# A nanobody interface with the regulatory protein Spx

Target, Spx from Mycoplasmatota: MTNNQNSQTNNIVLFITASCIGCTRVRRFFREYNIQHKEINFYKTAIEEKYFNDILSLTENGVFDIISTRSKYLQNNKVNIDELTISQLITLVNEHPSILKRPIILQYDKSGIPKRLMVGYNSTDIRVFLREVADVKAYYLDEYWFDNESSPSSRKEDE

Starting nanobody (VHH): EVQLVESGGGVVQPGGSLRLSCAASGFTSSLYSEYWYRQAAGIERELIASILKSGNTYYADSVKGRFTISRDNSENTMYLQMNSLRAEDTGLYYCVKVFRLKGSPRDFKSVWGQGTLVTVSS

In silico complex, binder last:
């Protein structure tokens, strides 16, 4: 598959395993639409701390968004995962990768800041990776950020 | 547009304490999660502490037990209480607030402050 020169630089990392149906579906979707990405099989390659921090930074409920509490290891060992430090959590996942939900899709913006996280495969939600974001994001940011604020007098503020 | 202003940095001796604050110039109901990052000279910035929408908190090993993140939702302000400071805690401390985009439920926008300098030296 050639690089998709028209997709923009996406900076997407897939955290997957070989025997995962959702992972296969994500990979198929990305290849069919020529979405550039990096793949990390986290049974073969330990997840680096930076990636782990970036994933956690976009979670709503912390470790419970990415750790399968139904996993055999956690049920047998009664680990209190929400009291671990980031380093302890990384160590646990790298020693027992079966506890990590999969697939995990992490996307960065041009500046290297995490901008999108998806845990698990969903055929509707995955289409967010097809959208051009610049003009749509500017509109949504204004709507989200200013609709519920005190009305600032017509200042021009931008980044 | 939301802007973040950190305050509370300064020079302190080892073993001392500082309390950092992060105030938003705007306010929005789409606020999701909040973080403190630290960057020492010549080193990549690192996540020090987070407080998520759920209220759950996480800390780096290097600061757990010494630092406490908290927030006051009524004032849209996040805090970092830093106790038992060490020389290796010296650096620029950034607050980060993450906002969820309404029309793209998997999309987030992070907003960063300019940073506040903490220097721990005798």
């Amino acid at each position: 598959m050639t690089n998709n020169q028209n997709s923009q630089t996406n900076n997407i990392v897939l955290f997957i395993t070989a025997s995962c149906i959702g992972c296969t579906r994500v990979r198929r979707f990305f290849r069919e639409y020529n979405i550039q990405h990096k793949e990390i099989n986290f049974y073969k390659t330990a997840i680096e701390e930076k990636y782990f921090n970036d994933i956690l930074s976009l979670t709503e409920n912390g470790v419970f968004d990415i750790i399968s509490t139904r996993s055999k290891y956690l049920q047998n060992n009664k680990v209190n995962i929400d009291e671990l430090t980031i380093s302890q959590l990384i160590t646990l996942v790298n020693e027992h990768p079966s506890i990590l939900k999969r697939p995990i899709i992490l996307q960065y913006d041009k500046s290297g800041i995490p901008k999108r996280l998806m845990v698990g495969y969903n055929s509707t939600d995955i289409r967010v990776f097809l959208r051009e974001v610049a003009d749509v994001k500017a509109y949504y940011l204004d709507e989200y950020w200013f609709d519920n604020e005190s009305s600032p007098s017509s200042r021009k503020e931008d980044e | 547009e939301v802007q973040l202003v950190e305050s509370g940095g300064g020079v302190v001796q080892p073993g001392g304490s500082l309390r950092l604050s992060c105030a938003a110039s705007g306010f929005t109901s789409s606020l999701y999660s909040e973080y403190w990052y630290r960057q020492a000279a010549g080193i990549e910035r690192e996540l020090i502490a987070s407080i998520l929408k759920s209220g759950n908190t996480y800390y780096a090993d290097s600061v757990k037990g010494r630092f406490t993140i908290s927030r006051d939702n009524s004032e849209n302000t996040m805090y970092l209480q830093m106790n038992s400071l060490r020389a290796e805690d010296t650096g620029l401390y950034y607050c980060v607030k993450v906002f969820r985009l309404k029309g793209s439920p998997r999309d987030f926008k992070s907003v960063w402050g300019q940073g506040t300098l903490v220097t721990v030296s005798s």

The starting binder leans mostly on CDR3. Its Arg100, Arg106 and Asp107 form salt bridges with Spx Glu60, Asp125 and Arg116, respectively, while its Phe108 and CDR1 Tyr32 rest against Spx Leu58. Numbering is sequential along each chain, with no antibody scheme. All structures are models, and each mutation's effect on binding is computed rather than measured.

## The three CDRs against Spx

The mutant L52D, S54D, F108Y comes out behind the start in the prediction. In CDR2, Leu52 originally grazes Spx Leu56 and Ser54 has no lasting partner, while CDR3 Phe108 covers Spx Leu58 and pairs backbones with Spx Lys115. All three positions become more polar, but the mutant cannot be placed reliably, so the cause stays open.

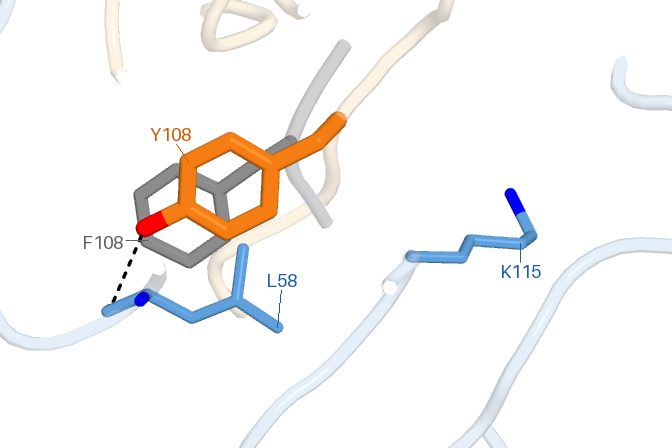
F108Y beside Spx Leu58 and Lys115, with the old side chain gray, the new one orange and target residues blue. Throughout, dashed lines are the polar contacts of just the one model drawn; the discussion ignores those that don't recur across predictions.

With S33N and S54Y, predicted binding is sharply reduced. Two small serines grow: CDR1 Ser33, which brushes Spx Ser57, and the unengaged CDR2 Ser54. Crowding is plausible, though there is no trustworthy model of the complex to check.

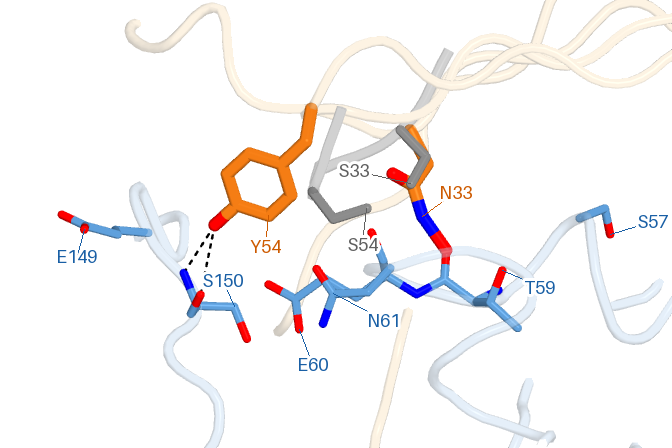
S33N and S54Y with Spx Ser57, Thr59, Glu60 and Asn61.

Together, Y35Q, S50Y and R106F are predicted to improve binding greatly. CDR1 Gln35 settles against Spx Ser57, which the tyrosine hardly reached, and CDR2 Tyr50 finds Spx Leu56, where the serine had no partner. In CDR3, Phe106 gives up the arginine's salt bridge, lies across Spx Met118, Asp125 and Val128, and gains a backbone hydrogen bond to Spx Leu117. That partly hydrophobic patch probably suits a ring, although no mutation can be credited alone.

The nanobody also shifts, losing contacts with Spx Trp145 and Ile113 while its Ser33 gains a hydrogen bond to the backbone of Spx Ser57. This mutant becomes the current lead.

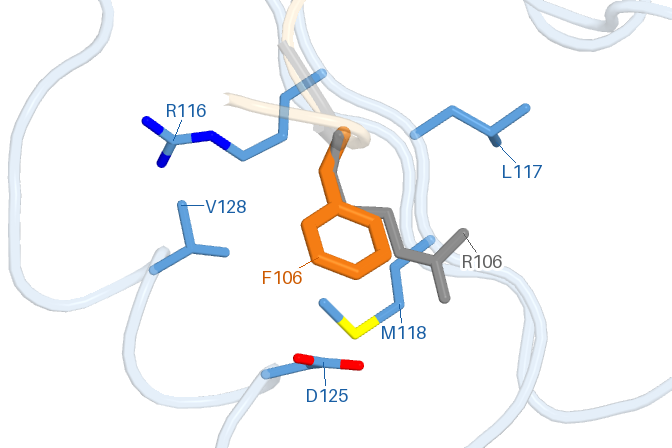
R106F among Spx Leu117, Met118, Asp125 and Val128.

## Charged side chains of CDR3 and CDR2

F27Y with D107K falls far behind the current lead in the prediction. CDR1 Phe27 lies against Spx Asp142, and CDR3 Asp107 forms salt bridges with Spx Arg116 and Arg131. The mutant finds no dependable orientation. Repulsion between lysine and those arginines is the likely problem, but the added hydroxyl may contribute.

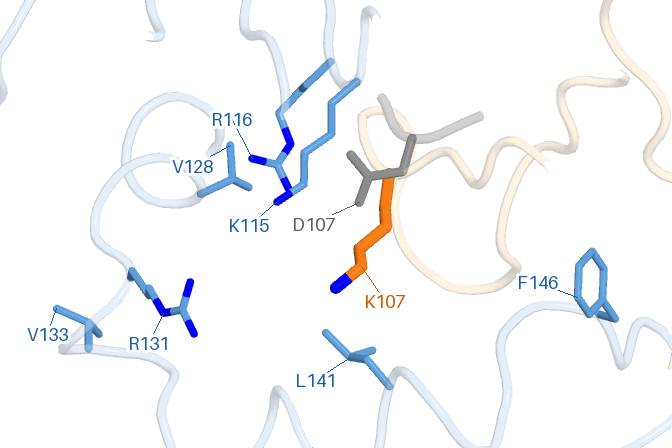
D107K with Spx Lys115, Arg116, Val128 and Arg131.

R100F alone is predicted to impair binding severely. In the current lead, CDR3 Arg100 only skims Spx Leu141, yet a phenylalanine here leaves the complex poorly defined. So light a contact does not explain the loss.

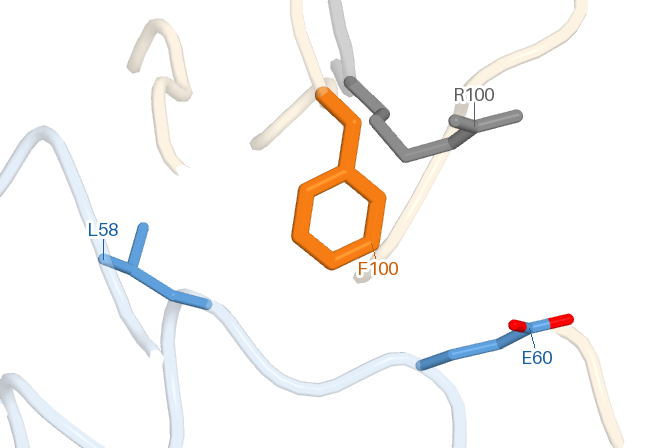
R100F laid onto the earlier design's pose, with Spx Leu58 and Glu60.

K53H is far inferior by the score. CDR2 Lys53 lies against Spx Glu60, whereas histidine holds no consistent contact. A long, positive side chain presumably suits this acidic loop residue better than a shorter, mostly neutral ring.

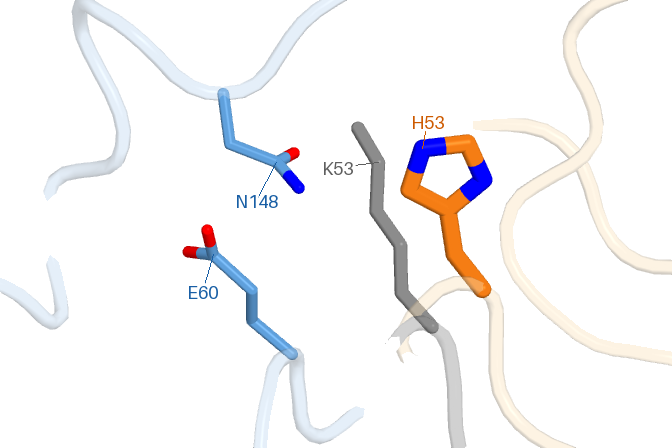
K53H with Spx Glu60 and Asn148.

## CDR3 along the Spx strand

For F108L, predicted binding is greatly reduced. The leucine keeps both the contact with Spx Leu58 and the backbone pairing with Spx Lys115. However, the nanobody moves, and hydrogen bonds from its Phe106 to Spx Leu117 and its Lys64 to Spx Glu83 disappear. The broad, flat ring may be what seats CDR3 against the strand.

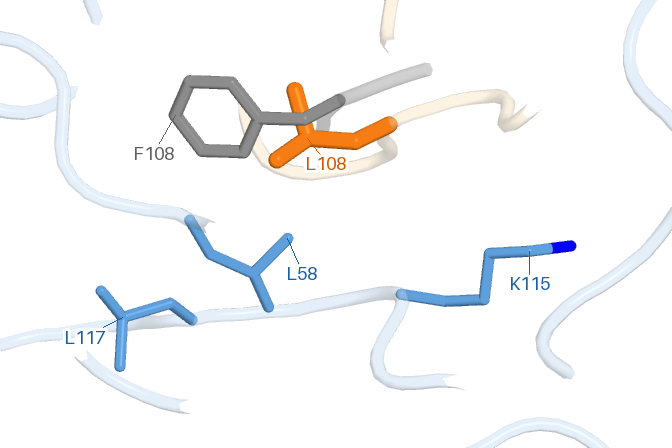
F108L with Spx Leu58, Lys115 and Leu117.

The combination S104P, F106Y, F108Y comes out far behind in the prediction. Binder Ser104 only grazes Spx Arg131, but both phenylalanines sit on hydrophobic side chains and pair backbones with the Spx strand. No convincing complex emerges. The hydroxyls may be costly to bury, or proline may distort the loop.

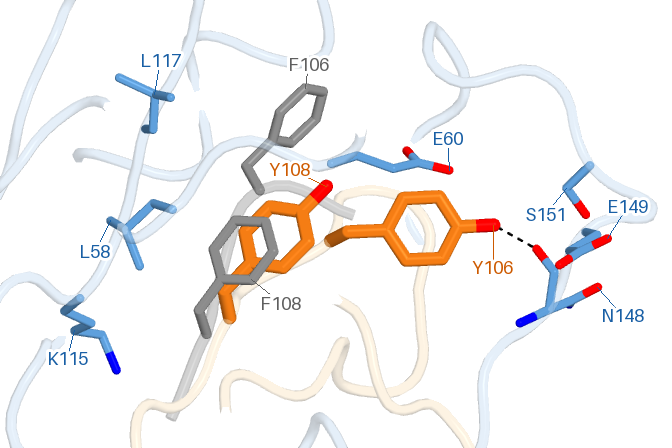
F106Y and F108Y with Spx Leu58, Glu60, Lys115 and Leu117.

S54N, L101W and F108I are together predicted to impair binding heavily. CDR2 position 54 loses its faint contact with Spx Asn61. CDR3 Leu101 rests on Spx Val136, whereas tryptophan merely brushes Spx Tyr139 and Asp142. Binder Ile108 still meets Spx Leu58 but no longer pairs with Spx Lys115, consistent with a need for phenylalanine there.

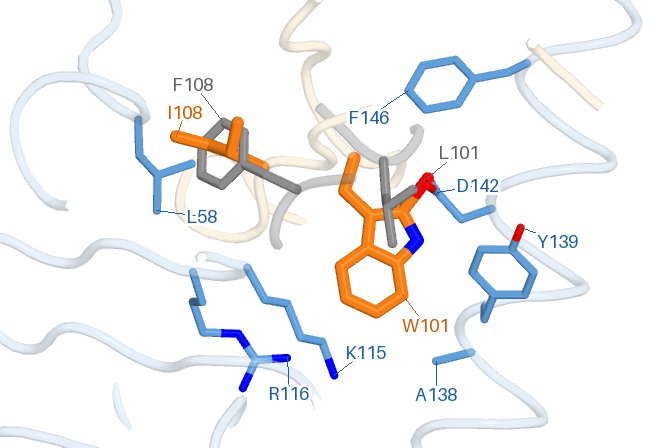
L101W and F108I with Spx Leu58, Lys115, Tyr139 and Asp142.

The CDR3 mutant K102R, F106R, D107S is much inferior by the score. It lengthens the side chain lying on Spx Asp142, removes the ring from Spx Met118 and Val128, and deletes the charge paired with Spx Arg116 and Arg131. The latter two changes look the most costly, though the mutant's placement is too uncertain to tell.

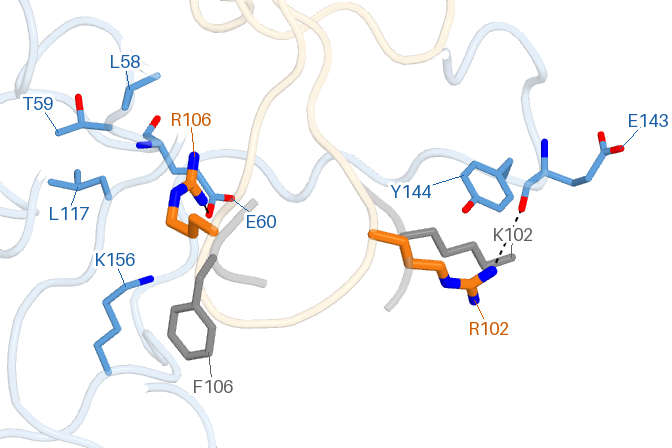
F106R and K102R with Spx Leu58, Leu117, Glu143 and Tyr144.

## Around the Spx Glu60 loop

With N56D, predicted binding is improved. This CDR2 position only exchanges a glancing contact with Spx Asp82 for one with Spx Asn61. The nanobody resettles, however: its Tyr50 now rests on and hydrogen-bonds to Spx Asn53, while hydrogen bonds to Spx Glu83, Thr85 and Ile86 are lost. The benefit may therefore be indirect. N56D joins the current lead.

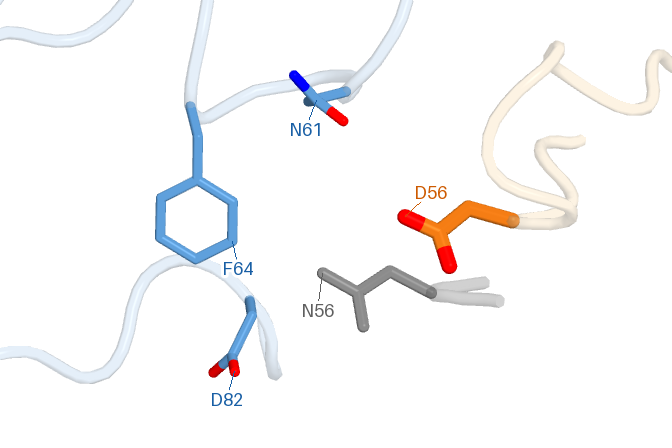
N56D with Spx Asn61, Phe64 and Asp82.

R100L lands far behind in the prediction. CDR3 Arg100 now lightly touches Spx Glu60 and Tyr144, and leucine, like phenylalanine, yields no well-defined complex. Arginine may offer charge complementarity or support the loop's shape, but the contacts establish neither.

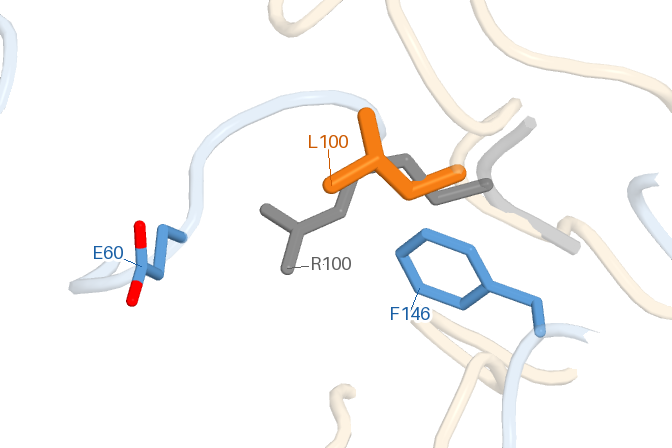
R100L with Spx Glu60 and Phe146.

The CDR1 pair S30R and Y32R comes out ahead in the prediction. Binder Arg32 loses the tyrosine's hydrogen bonds to the Spx backbone, but stays against Spx Leu58, Thr59 and Glu60 and adds a salt bridge to that glutamate. Binder Arg30 just reaches Spx Glu143 and Asp147, where serine had no partner. Positive charge plausibly suits this acidic surface, and both mutations are carried forward.

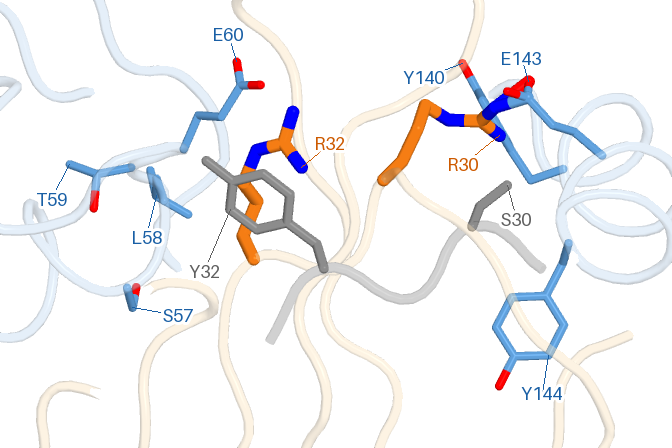
Y32R and S30R with Spx Leu58, Thr59, Glu60 and Glu143.

## CDR2 and its neighbours on the Spx helices

Y50H, L52N and F106N are jointly predicted to impair binding. Binder position 50 leaves Spx Asn53 and Ile86 for Leu56 and Ser57, losing its hydrogen bond. Position 52 trades hydrophobic contact with Spx Leu56 and Ile86 for a light touch on the Glu60 loop. Binder Asn106 still hydrogen-bonds to Spx Leu117 but no longer covers Spx Met118, Asp125 and Val128. Lost nonpolar contact is a reasonable common explanation.

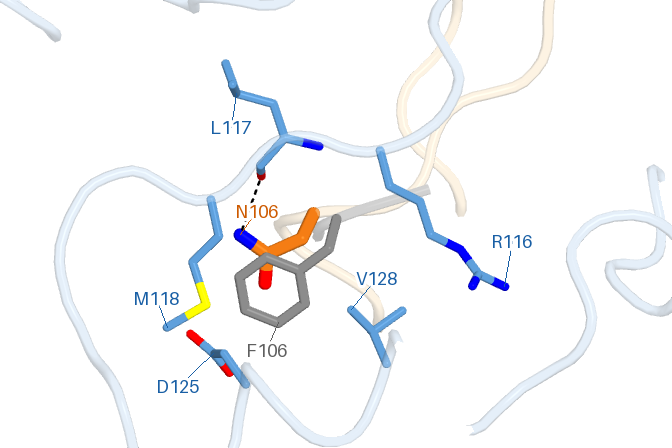
F106N with Spx Leu117, Met118, Asp125 and Val128.

For S54L, Y59T and K102Y, predicted binding is essentially unchanged. Both CDR2 positions stay marginal, 54 near Spx Asn61 and 59 moving from Spx Ser87 to Ile86. CDR3 position 102 swaps a backbone hydrogen bond to Spx Tyr140 for contact with Spx Tyr144, perhaps an even trade. These mutations are not kept.

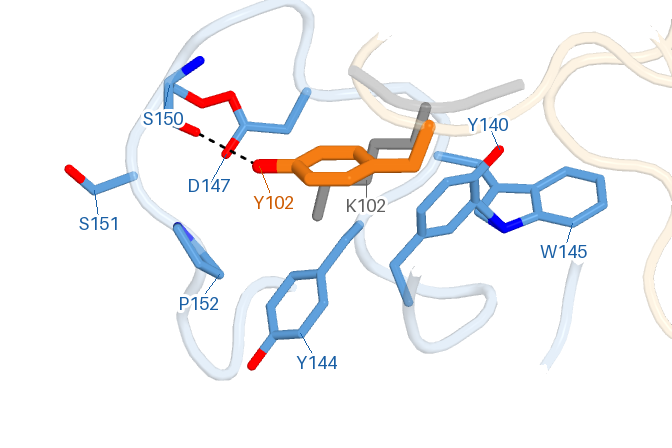
K102Y with Spx Tyr140, Tyr144 and Trp145.

Y58I is far inferior to the current lead by the score. CDR2 Tyr58 hydrogen-bonds to Spx Glu49 and also lies along Spx Asn53 and Ile86. Isoleucine retains only the Ile86 contact, and binder Tyr50 leaves Spx Asn53 as the nanobody shifts. New hydrogen bonds to the Spx backbone apparently cannot replace the tyrosine's reach and hydroxyl.

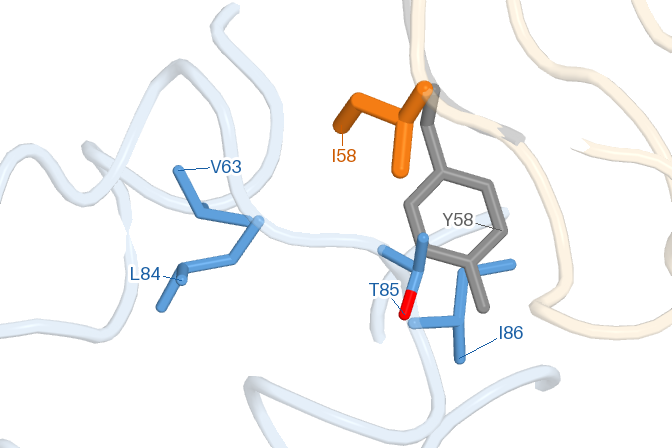
Y58I, with the old binder laid onto the new pose, beside Spx Val63, Leu84, Thr85 and Ile86.

With S29A and S33Y in CDR1, predicted binding is strongly reduced. Binder Ala29 loses a faint contact with Spx Asp147. Binder Tyr33 spreads over Spx Leu56 and Ser57 but lacks the serine's hydrogen bond to the Ser57 backbone, and binder Arg32 comes off Spx Leu58. The larger side chain may wedge the loop away.

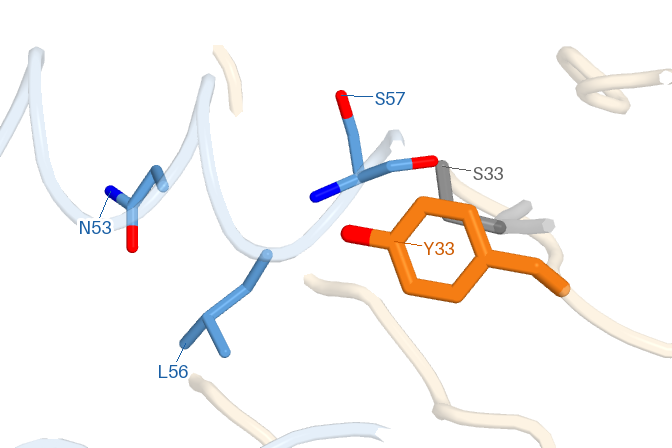
S33Y with Spx Asn53, Leu56 and Ser57.

T57L comes out about level in the prediction. Despite some movement of the nanobody, either side chain at this CDR2 position only grazes Spx Ile86, so extra hydrophobic surface probably has little to gain. The current lead keeps threonine.

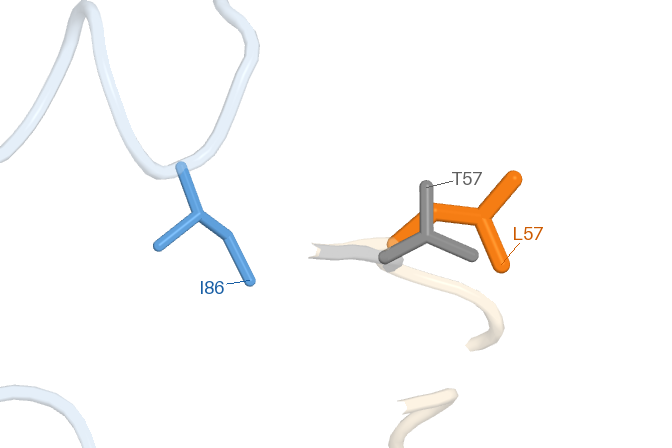
T57L beside Spx Ile86.

## The whole interface

The best design overall carries S30R, Y32R, Y35Q, S50Y, N56D and R106F. Its predicted binding is greatly improved over the start, and its interface is modelled with confidence.

Its sequence: EVQLVESGGGVVQPGGSLRLSCAASGFTSRLRSEQWYRQAAGIERELIAYILKSGDTYYADSVKGRFTISRDNSENTMYLQMNSLRAEDTGLYYCVKVFRLKGSPFDFKSVWGQGTLVTVSS

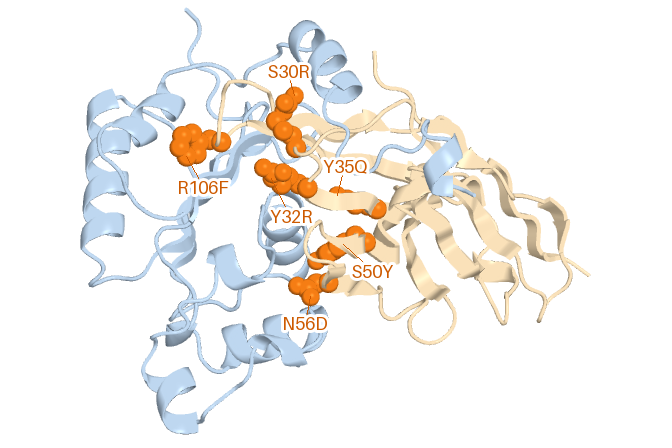
The final complex, with Spx pale blue, the binder pale orange and side chains that differ from the start as orange spheres.

The predictions favor a CDR3 that pairs with the Spx strand at Lys115 and Leu117. Binder Phe106 covers Spx Met118 and Val128, Asp107 answers Spx Arg116, and Phe108 sits on Spx Leu58. In CDR1, they favor Arg32 against Spx Glu60 and a small hydrogen-bond donor, Ser33, at Spx Ser57. In CDR2, they favor Tyr50 and Tyr58 reaching Spx Asn53 and Glu49, with Lys53 retained and Leu52 and Asp56 beside Spx Ile86.

Single mutations support the preferences at binder positions 53, 56, 58, 100 and 108, while the others rest on combined changes. The predictions argue most directly against hydrophobic replacements for Arg100 and aliphatic ones for Tyr58 or Phe108. More tentatively, they discourage bulk at 33, polar side chains at 106 and loss of the negative charge at 107.